# Editing a nanobody against a SocA family protein

The target is a SocA family protein from Weeksellaceae.

Target sequence: MTKQEQIDKLGNTIIYLADRMENLSKTKLLKLIYLLDEYAVKKFGIPFFGFNYEVWRLGPVCQEVFAELNAEEEELTFLDRFITLDRQDNTTYIKSKGEFNDDEFSTNDLKLLEEVTASFKNATANQLIDITHQKGSLWYNVALKNDLLEPFDKKFKNTSNHEIQFEELIKQDQVKANLYHDYKEFTTFTKAF

Starting nanobody, numbered sequentially along the chain: QVQLVETGGGLVQPGGSLRLSCAASGFNFGLTNMGWARQVPGKGLEWVSYIYPLGFAYYQDSVKGRFTISRDNAKSTVYLQMNSLKPEDTAVYYCATSNSYTWDIDDFDSWGQGTQVTVSS

In silico complex, binder last:
Amino acid sequence: MTKQEQIDKLGNTIIYLADRMENLSKTKLLKLIYLLDEYAVKKFGIPFFGFNYEVWRLGPVCQEVFAELNAEEEELTFLDRFITLDRQDNTTYIKSKGEFNDDEFSTNDLKLLEEVTASFKNATANQLIDITHQKGSLWYNVALKNDLLEPFDKKFKNTSNHEIQFEELIKQDQVKANLYHDYKEFTTFTKAF
Amino acid sequence: QVQLVETGGGLVQPGGSLRLSCAASGFNFGLTNMGWARQVPGKGLEWVSYIYPLGFAYYQDSVKGRFTISRDNAKSTVYLQMNSLKPEDTAVYYCATSNSYTWDIDDFDSWGQGTQVTVSS
């Protein structure tokens, strides 16, 4: 998947979510983006976007998407043609700028996007954070291994550079492990993000 | 108050089928991992199957291909379809909640009362 294809898929995913979810906050969106990648690997052995995620206090975060949505005096750059930001006092909300285009989506992608949307339509950002924090989850295991649980709990630390490794989800499934390995080899050659 | 009520147990011949239901209340069912466990005579308590909110399902090896877990979030109900039943499937079957990402019987929070399944000729 090229960088432009990855951006188009992300932008249209956000349009889809924003049109079907009331009050889609920045934090909720960041968790949904992560969950789409996690669930795609778990279900198919191939990620939805293929982003890298760091272990932060409020759950896994793709740094590039966070930076786009959180710049202080910003105009959007790579998401500008897909969304606008509605900045309230304490919360940024995501509004769609156009209509959903499915050119970058497989049938499996569309089914997963529909399922995630229906399941989490009314979930709060905190409820999604709690899901990513579950004991035995990828976030939890990385945070535990790297002594991040206490600093995060006491709010001494908000971020880290420790990354989620999706292959841990599928290491016991030889077919999916091979698919994921082939995906990673391909993206290394194409160098999308 | 968390409440879990299993139904659908009974006596069935080998090769037969049963469908267990678990009606749930008192918690956010749509965001909660759910599972089935069984108390097999002489073997203790063991997990059978579990299901995430989105419906990803996992099974103990001995039941894989024969049992199917499903959920209906609108009805706050989880099901276990048991096909090709064998005498070794005879057990008390329990519905349970979990807030663990991986299924571990020690991590279950709440349990139903259980329903007896007996597979005998």

Every structure and binding outcome described here comes from a computational prediction, not a measurement.

## 1. Y52R and Y101K

Binder Y52, in CDR2, lay against target K42. Binder Y101, in CDR3, hydrogen-bonded to that lysine, touched target E38, G136, S137 and L169, and paired backbone to backbone with target K135. In prediction, the Y52R/Y101K mutant looked like a far worse binder than the starting design, which remained the reference.

No reliable pose emerged. Replacing two rings with positive charges beside a target lysine may have caused repulsion as well as lost packing.

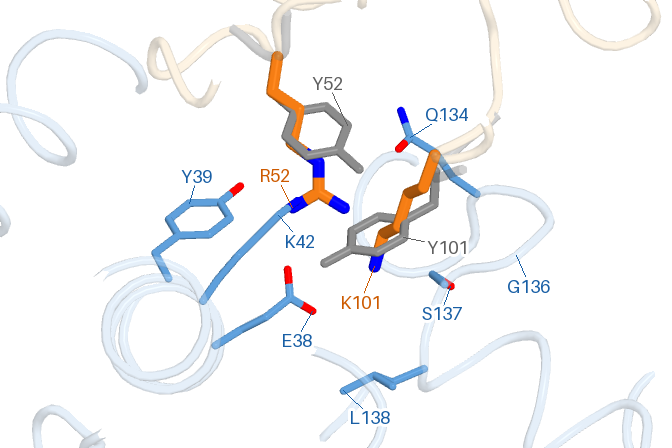
Y101K and Y52R laid onto the earlier pose, with old side chains gray, new ones orange, and target residues, including E38 and K42, blue. These views use one predicted model apiece and draw its polar contacts as dashes; the text counts only contacts that most of the models share.

## 2. L31G, L54F and D107E

Binder L31, in CDR1, touched target F120 and Q127. Binder L54, in CDR2, nestled among target Y39, E115, V116, S119 and F120, while binder D107 formed a salt bridge with target K135. The predicted effect on binding was strongly unfavorable, and the reference stood.

The mutant could not be placed with confidence. Glycine removes a hydrophobic side chain, phenylalanine may crowd the leucine's site, and glutamate lengthens a salt-bridge partner; any could have contributed.

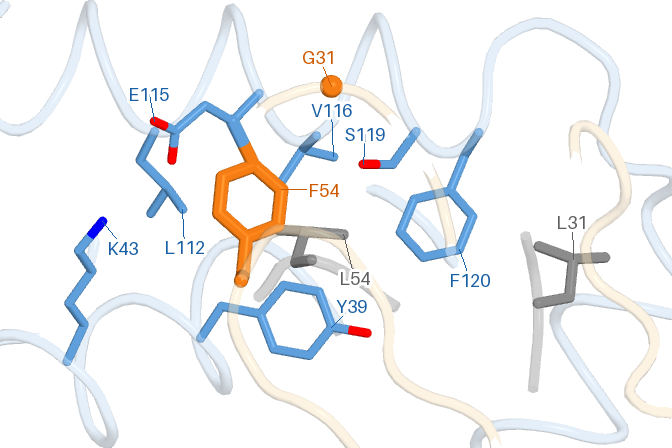
L54F and L31G, with target residues including Y39, V116 and F120.

## 3. N28P, G30P and D106E

Binder N28 only grazed target Q127, and binder G30 and D106 made no lasting contact. Together, these edits improved predicted binding, and the mutant became the reference.

P28 still grazed target Q127, P30 brushed target S119, and E106 stayed clear. Such small changes hardly explain the gain. Prolines restrict the backbone and may have steadied CDR1 around L31, though their contribution was not isolated.

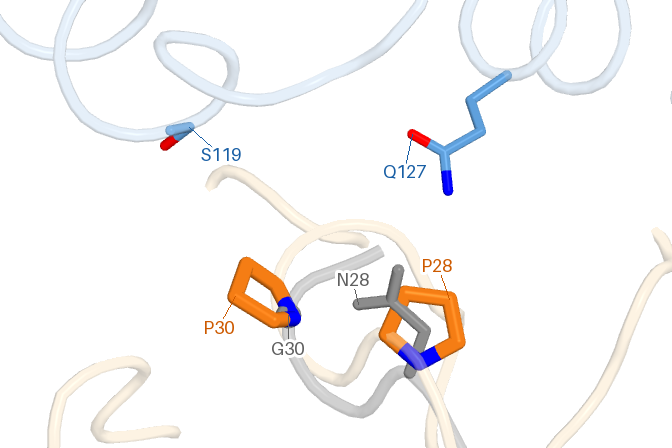
N28P and G30P, with target S119 and Q127.

## 4. Y52W and N99K

Binder Y52 rested on target K42, and binder N99 lightly touched target Q134 and K135. According to the model, this pair likely enhanced binding, so both edits joined the reference.

W52 kept the K42 contact, and K99 brushed only Q134. Binder Y58 gained a hydrogen bond to K42, while binder Y101 lost its own, along with its contact with target L169. A broader ring may have suited the lysine's hydrocarbon stem, but these trades offer no clear explanation.

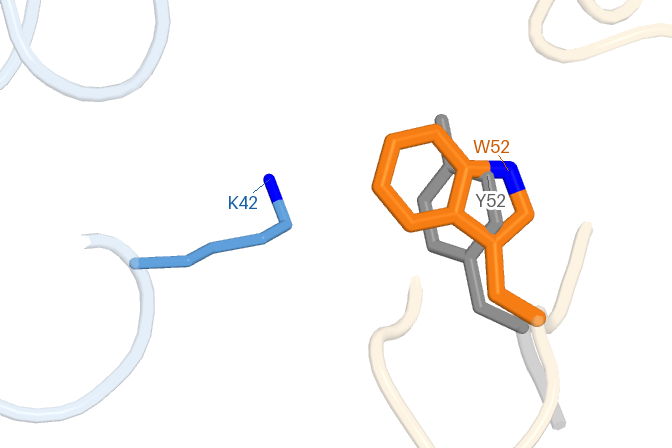
Y52W, with target K42.

## 5. L54R and F56L

Binder L54 occupied the site around target Y39, V116 and F120, and nearby binder F56 lay against target Y39, K42 and K43. With both edits applied, expected binding went down sharply, and neither was kept.

No dependable pose was found. Arginine probably suited the largely hydrophobic site poorly, despite target E115 nearby, and leucine offers less surface than phenylalanine.

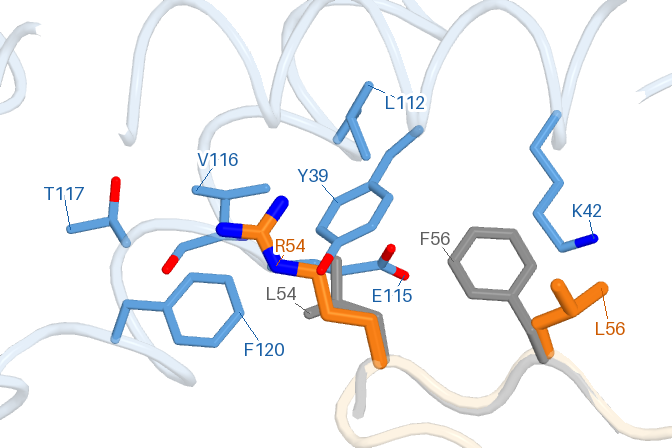
L54R and F56L laid onto the earlier pose, with target residues including Y39, K42, E115 and F120.

## 6. P28I, F56V and D104E

Binder P28 skimmed target Q127, binder F56 covered target Y39, K42 and K43, and binder D104 had no stable partner. The modelled mutant looked like a much poorer binder than the reference and was dropped.

I28 and E104 behaved like their predecessors. V56 kept the lysines but lost Y39, and the backbone of binder L54 gained a hydrogen bond to K43. Valine was probably too short to replace the ring, although removing the proline could also have mattered.

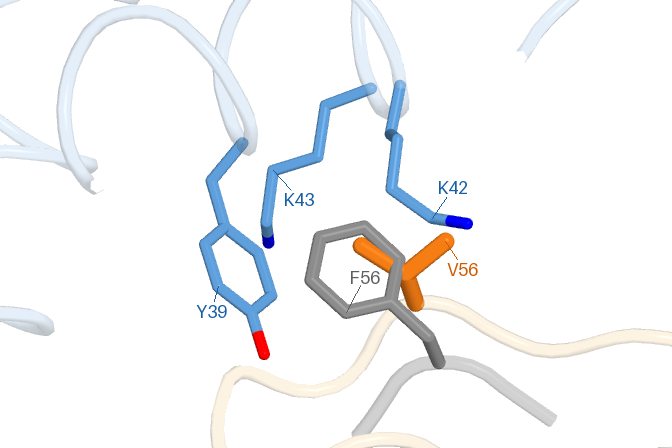
F56V, with target Y39, K42 and K43.

## 7. L31F, S100D and D104E

In the reference, binder L31 contacted target F120, A123, Q127 and I131. Binder S100 grazed target Q134 and K135, and binder D104 had no regular contact. The computed verdict on binding was heavily unfavorable, leaving the reference unchanged.

Without a trustworthy pose, the cause was uncertain. Phenylalanine may have been too bulky at 31, or aspartate may have disturbed the loop beside binder Y101.

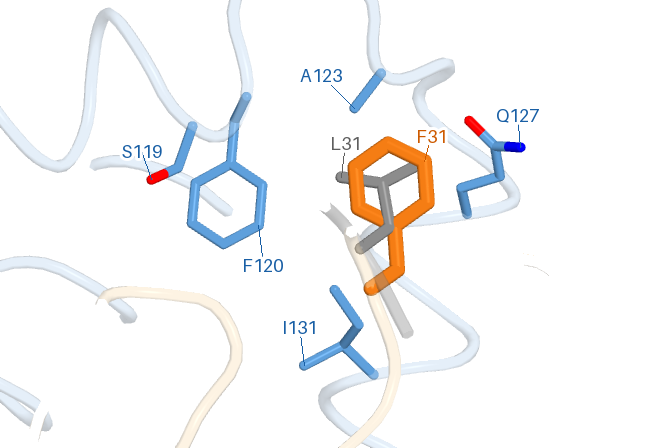
L31F, with target residues including F120, A123, Q127 and I131.

## 8. L54E and Y58F

Binder L54 sat among target Y39, E115, V116, S119 and F120, while binder Y58 leaned on target K42 and hydrogen-bonded to it. These edits severely impaired predicted binding and were discarded.

The model settled on no convincing pose. Glutamate would bring negative charge into a greasy site beside E115, a plausible penalty, and phenylalanine lacks the hydroxyl for bonding to K42.

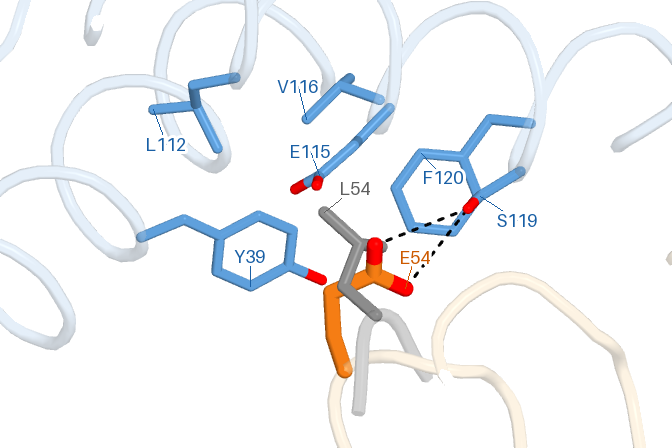
L54E, with target residues including Y39, E115, V116 and F120.

## 9. L31I and N33L

Binder L31 touched target F120, A123, Q127 and I131, and binder N33 hydrogen-bonded to target Q134. The model suggested that this pair likely diminished binding, so the reference stayed.

The nanobody adopted a different pose, with I31 against target I131, Q134 and S137, and L33 without a consistent partner. Losing the polar link, or branching the side chain at 31 closer to the backbone, may have unsettled the original fit.

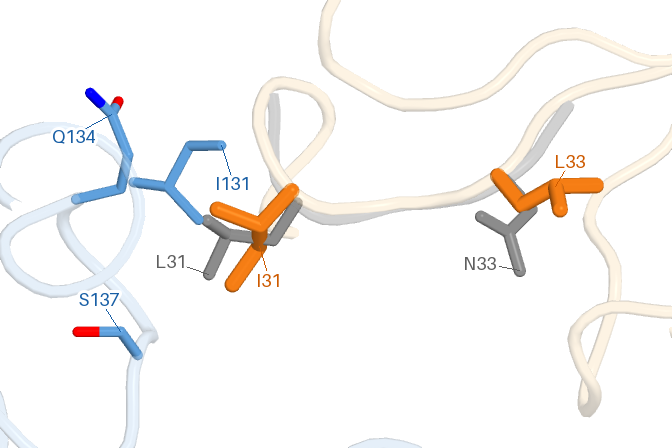
L31I and N33L, with the old binder laid onto the new pose beside target I131, Q134 and S137.

## 10. L31D and L54F

Binder L31 and L54 both touched target F120, with L31 also reaching target I131 and L54 reaching target Y39 and V116. With these edits, binding was predicted to fall steeply, and the reference was retained.

No credible pose resulted. Aspartate would be costly to bury against hydrophobic residues. L54F had also appeared in mutant 2, making it suspect, but both times position 31 changed too.

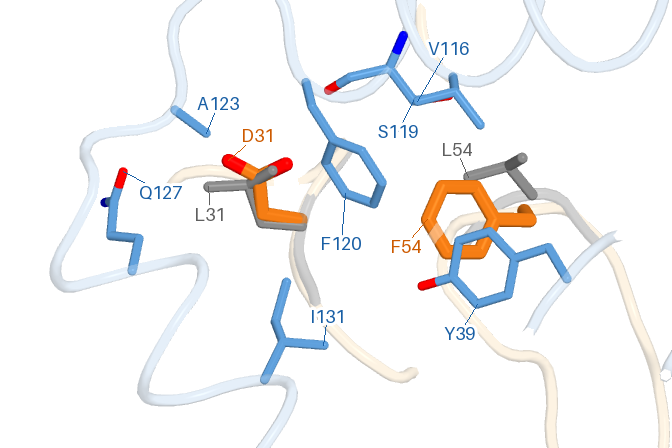
L54F and L31D laid onto the earlier pose, with target residues including Y39, F120 and I131.

## 11. N33H and Y101A

Binder N33 hydrogen-bonded to target Q134. Binder Y101 lay along target Q134, G136 and S137 and made its backbone bond to target K135. This mutant looked far weaker than the reference in prediction and was set aside.

Its placement was uncertain. Alanine can make backbone bonds, but losing the ring likely removed supporting packing, and histidine may not have reproduced asparagine's bonding geometry.

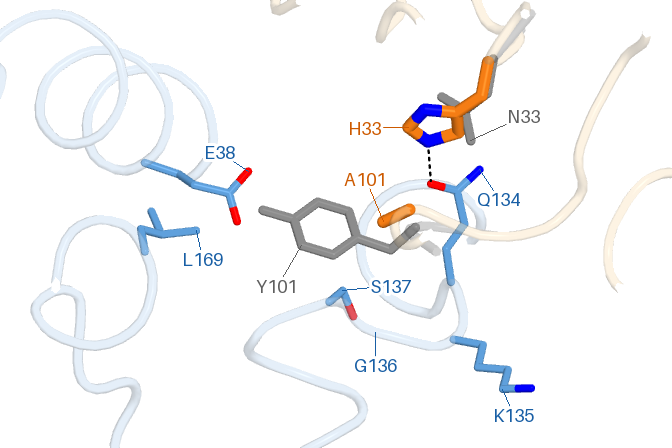
Y101A and N33H, with target residues including E38, Q134, K135 and S137.

## 12. N33A and L54P

Binder N33 bonded to target Q134, and binder L54 touched target Y39, E115, V116, S119 and F120. The predicted effect on binding was very unfavorable, so neither edit was carried forward.

A33 lost its partner, P54 retained only Y39 and V116, and binder Y58 lost its bond to target K42. Binder P53 gained a backbone hydrogen bond to S119, and binder Y101 regained target L169. These gains apparently could not offset an underfilled site and lost polar links.

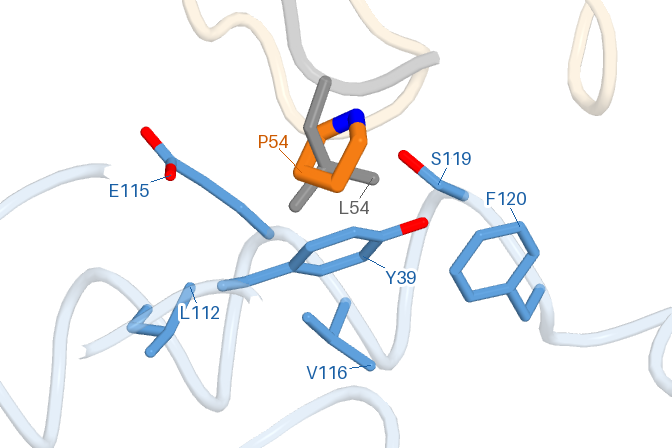
L54P, with target residues including Y39, V116, S119 and F120.

## 13. L54Y and Y101R

Binder L54 filled the site beside target F120, while binder Y101 lay along target Q134, G136 and S137. Introducing these edits greatly impaired modelled binding, and the reference held.

Y54 touched target Y39, L112, E115 and V116 and hydrogen-bonded to E115, but lost S119 and F120. R101 kept the backbone bond to target K135 and formed a salt bridge with target E38. The new polar links looked attractive, yet the original side-chain shapes probably mattered more.

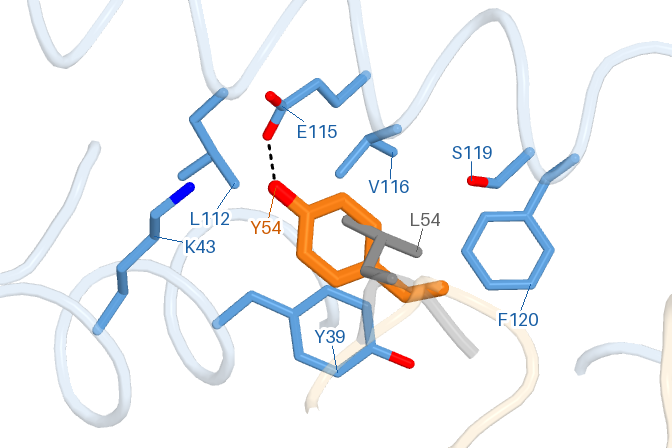
L54Y, with target residues including Y39, L112, E115 and F120.

## 14. W52Q and T102E

Binder W52 rested against target K42, and binder T102 only brushed target K135 and G136. The model indicated that these edits likely enhanced binding, and the mutant became the reference.

Q52 hydrogen-bonded to K42, and E102 settled against G136. Binder Y101 recovered its bond to K42 and its contact with target L169, while binder Y58 lost its K42 bond. Position 52 evidently needed no ring. The slimmer glutamine may have let Y101 sit better, though E102 could share the credit.

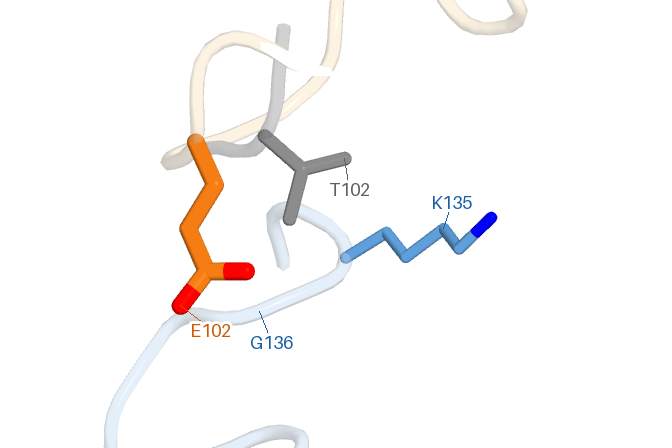
T102E, with target K135 and G136.

## 15. F56M and D107Y

Binder F56 lay against target Y39, K42 and K43, and binder D107 held its salt bridge to target K135. With this pair applied, expected binding dropped a long way, so the reference was kept.

M56 lost Y39, and Y107 touched K135 without a charge pairing. Binder Y101 traded its K42 bond and target L169 contact for target Q134, and binder L54 gained a backbone bond to K43. Both the missing ring and the missing charge were plausible costs.

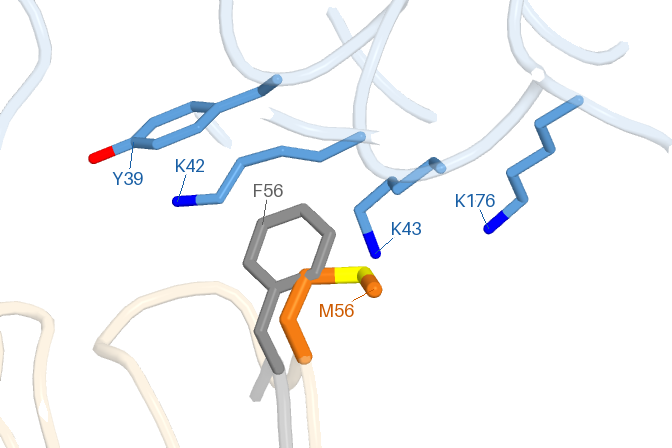
F56M, with target residues including Y39, K42 and K43.

## 16. L31W, Y58F and Y101S

Binder L31 touched target F120, A123 and Q127, and binder Y58 grazed target K42. Binder Y101 now hydrogen-bonded to target E38 and K42 and contacted target G136, S137 and L169. The mutant looked like a much worse binder in prediction and was not kept.

W31 added target N122 and I131, but binder P53 lost target F120, and F58 lost steady contact. S101 bonded to the target backbone from K135 to S137 but no longer reached E38, K42 or L169. Serine's short reach, or crowding by tryptophan, may explain the loss.

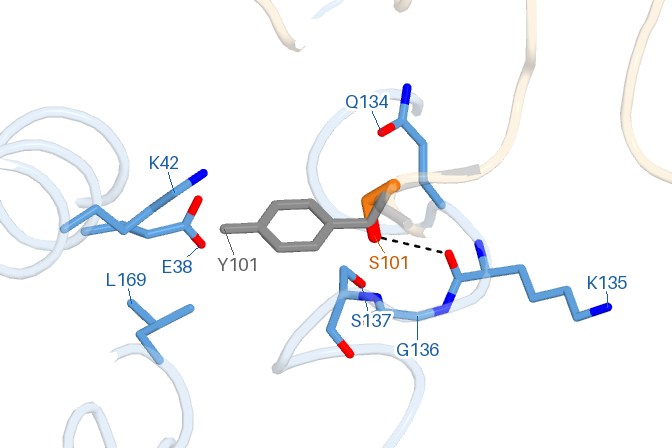
Y101S, with target residues including E38, K42, K135 and L169.

## 17. L31H and F56M

Binder L31 contacted target F120, A123 and Q127, and binder F56 contacted target Y39, K42 and K43. The computed effect on binding was strongly unfavorable, and the reference stayed in place.

H31 hydrogen-bonded to the backbone of target S119 but lost Q127, and binder P53 lost F120. M56 again lost Y39 as binder L54 gained a backbone bond to K43. New hydrogen bonds seemingly did not repay the lost packing.

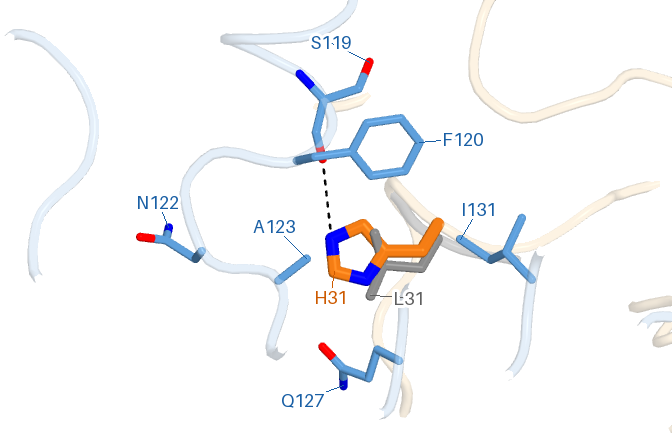
L31H, with target residues including S119, F120, A123 and Q127.

## The resulting design

Mutant 14 was the best overall, with a confidently modelled interface and far better predicted binding than the start. It carried N28P, G30P, Y52Q, N99K, T102E and D106E.

Final sequence: QVQLVETGGGLVQPGGSLRLSCAASGFPFPLTNMGWARQVPGKGLEWVSYIQPLGFAYYQDSVKGRFTISRDNAKSTVYLQMNSLKPEDTAVYYCATSKSYEWDIEDFDSWGQGTQVTVSS

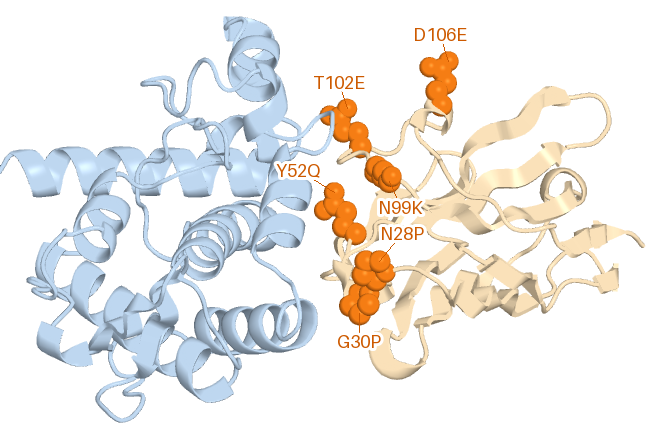
The final complex, with the target pale blue, the binder pale orange, and side chains that differ from the start as orange spheres.

## What this target wants

No edit was tested alone, so these preferences are inferences. The predictions favored leucines at binder positions 31 and 54, flanking target F120, with phenylalanine at 56 reaching target Y39. They favored tyrosine at 101, spanning target E38, K42, the K135–S137 loop and L169. Polar support came from binder N33 to target Q134, binder Q52 to target K42, and binder S100 and D107 to target K135.

Predicted gains came from editing around this core, including prolines in CDR1 and a neutral hydrogen-bonding side chain at 52. The predictions argued against charged, bulkier or smaller replacements for the leucines, removing the rings at 56 and 101, and giving up N33 or D107, even when the mutant gained new hydrogen bonds.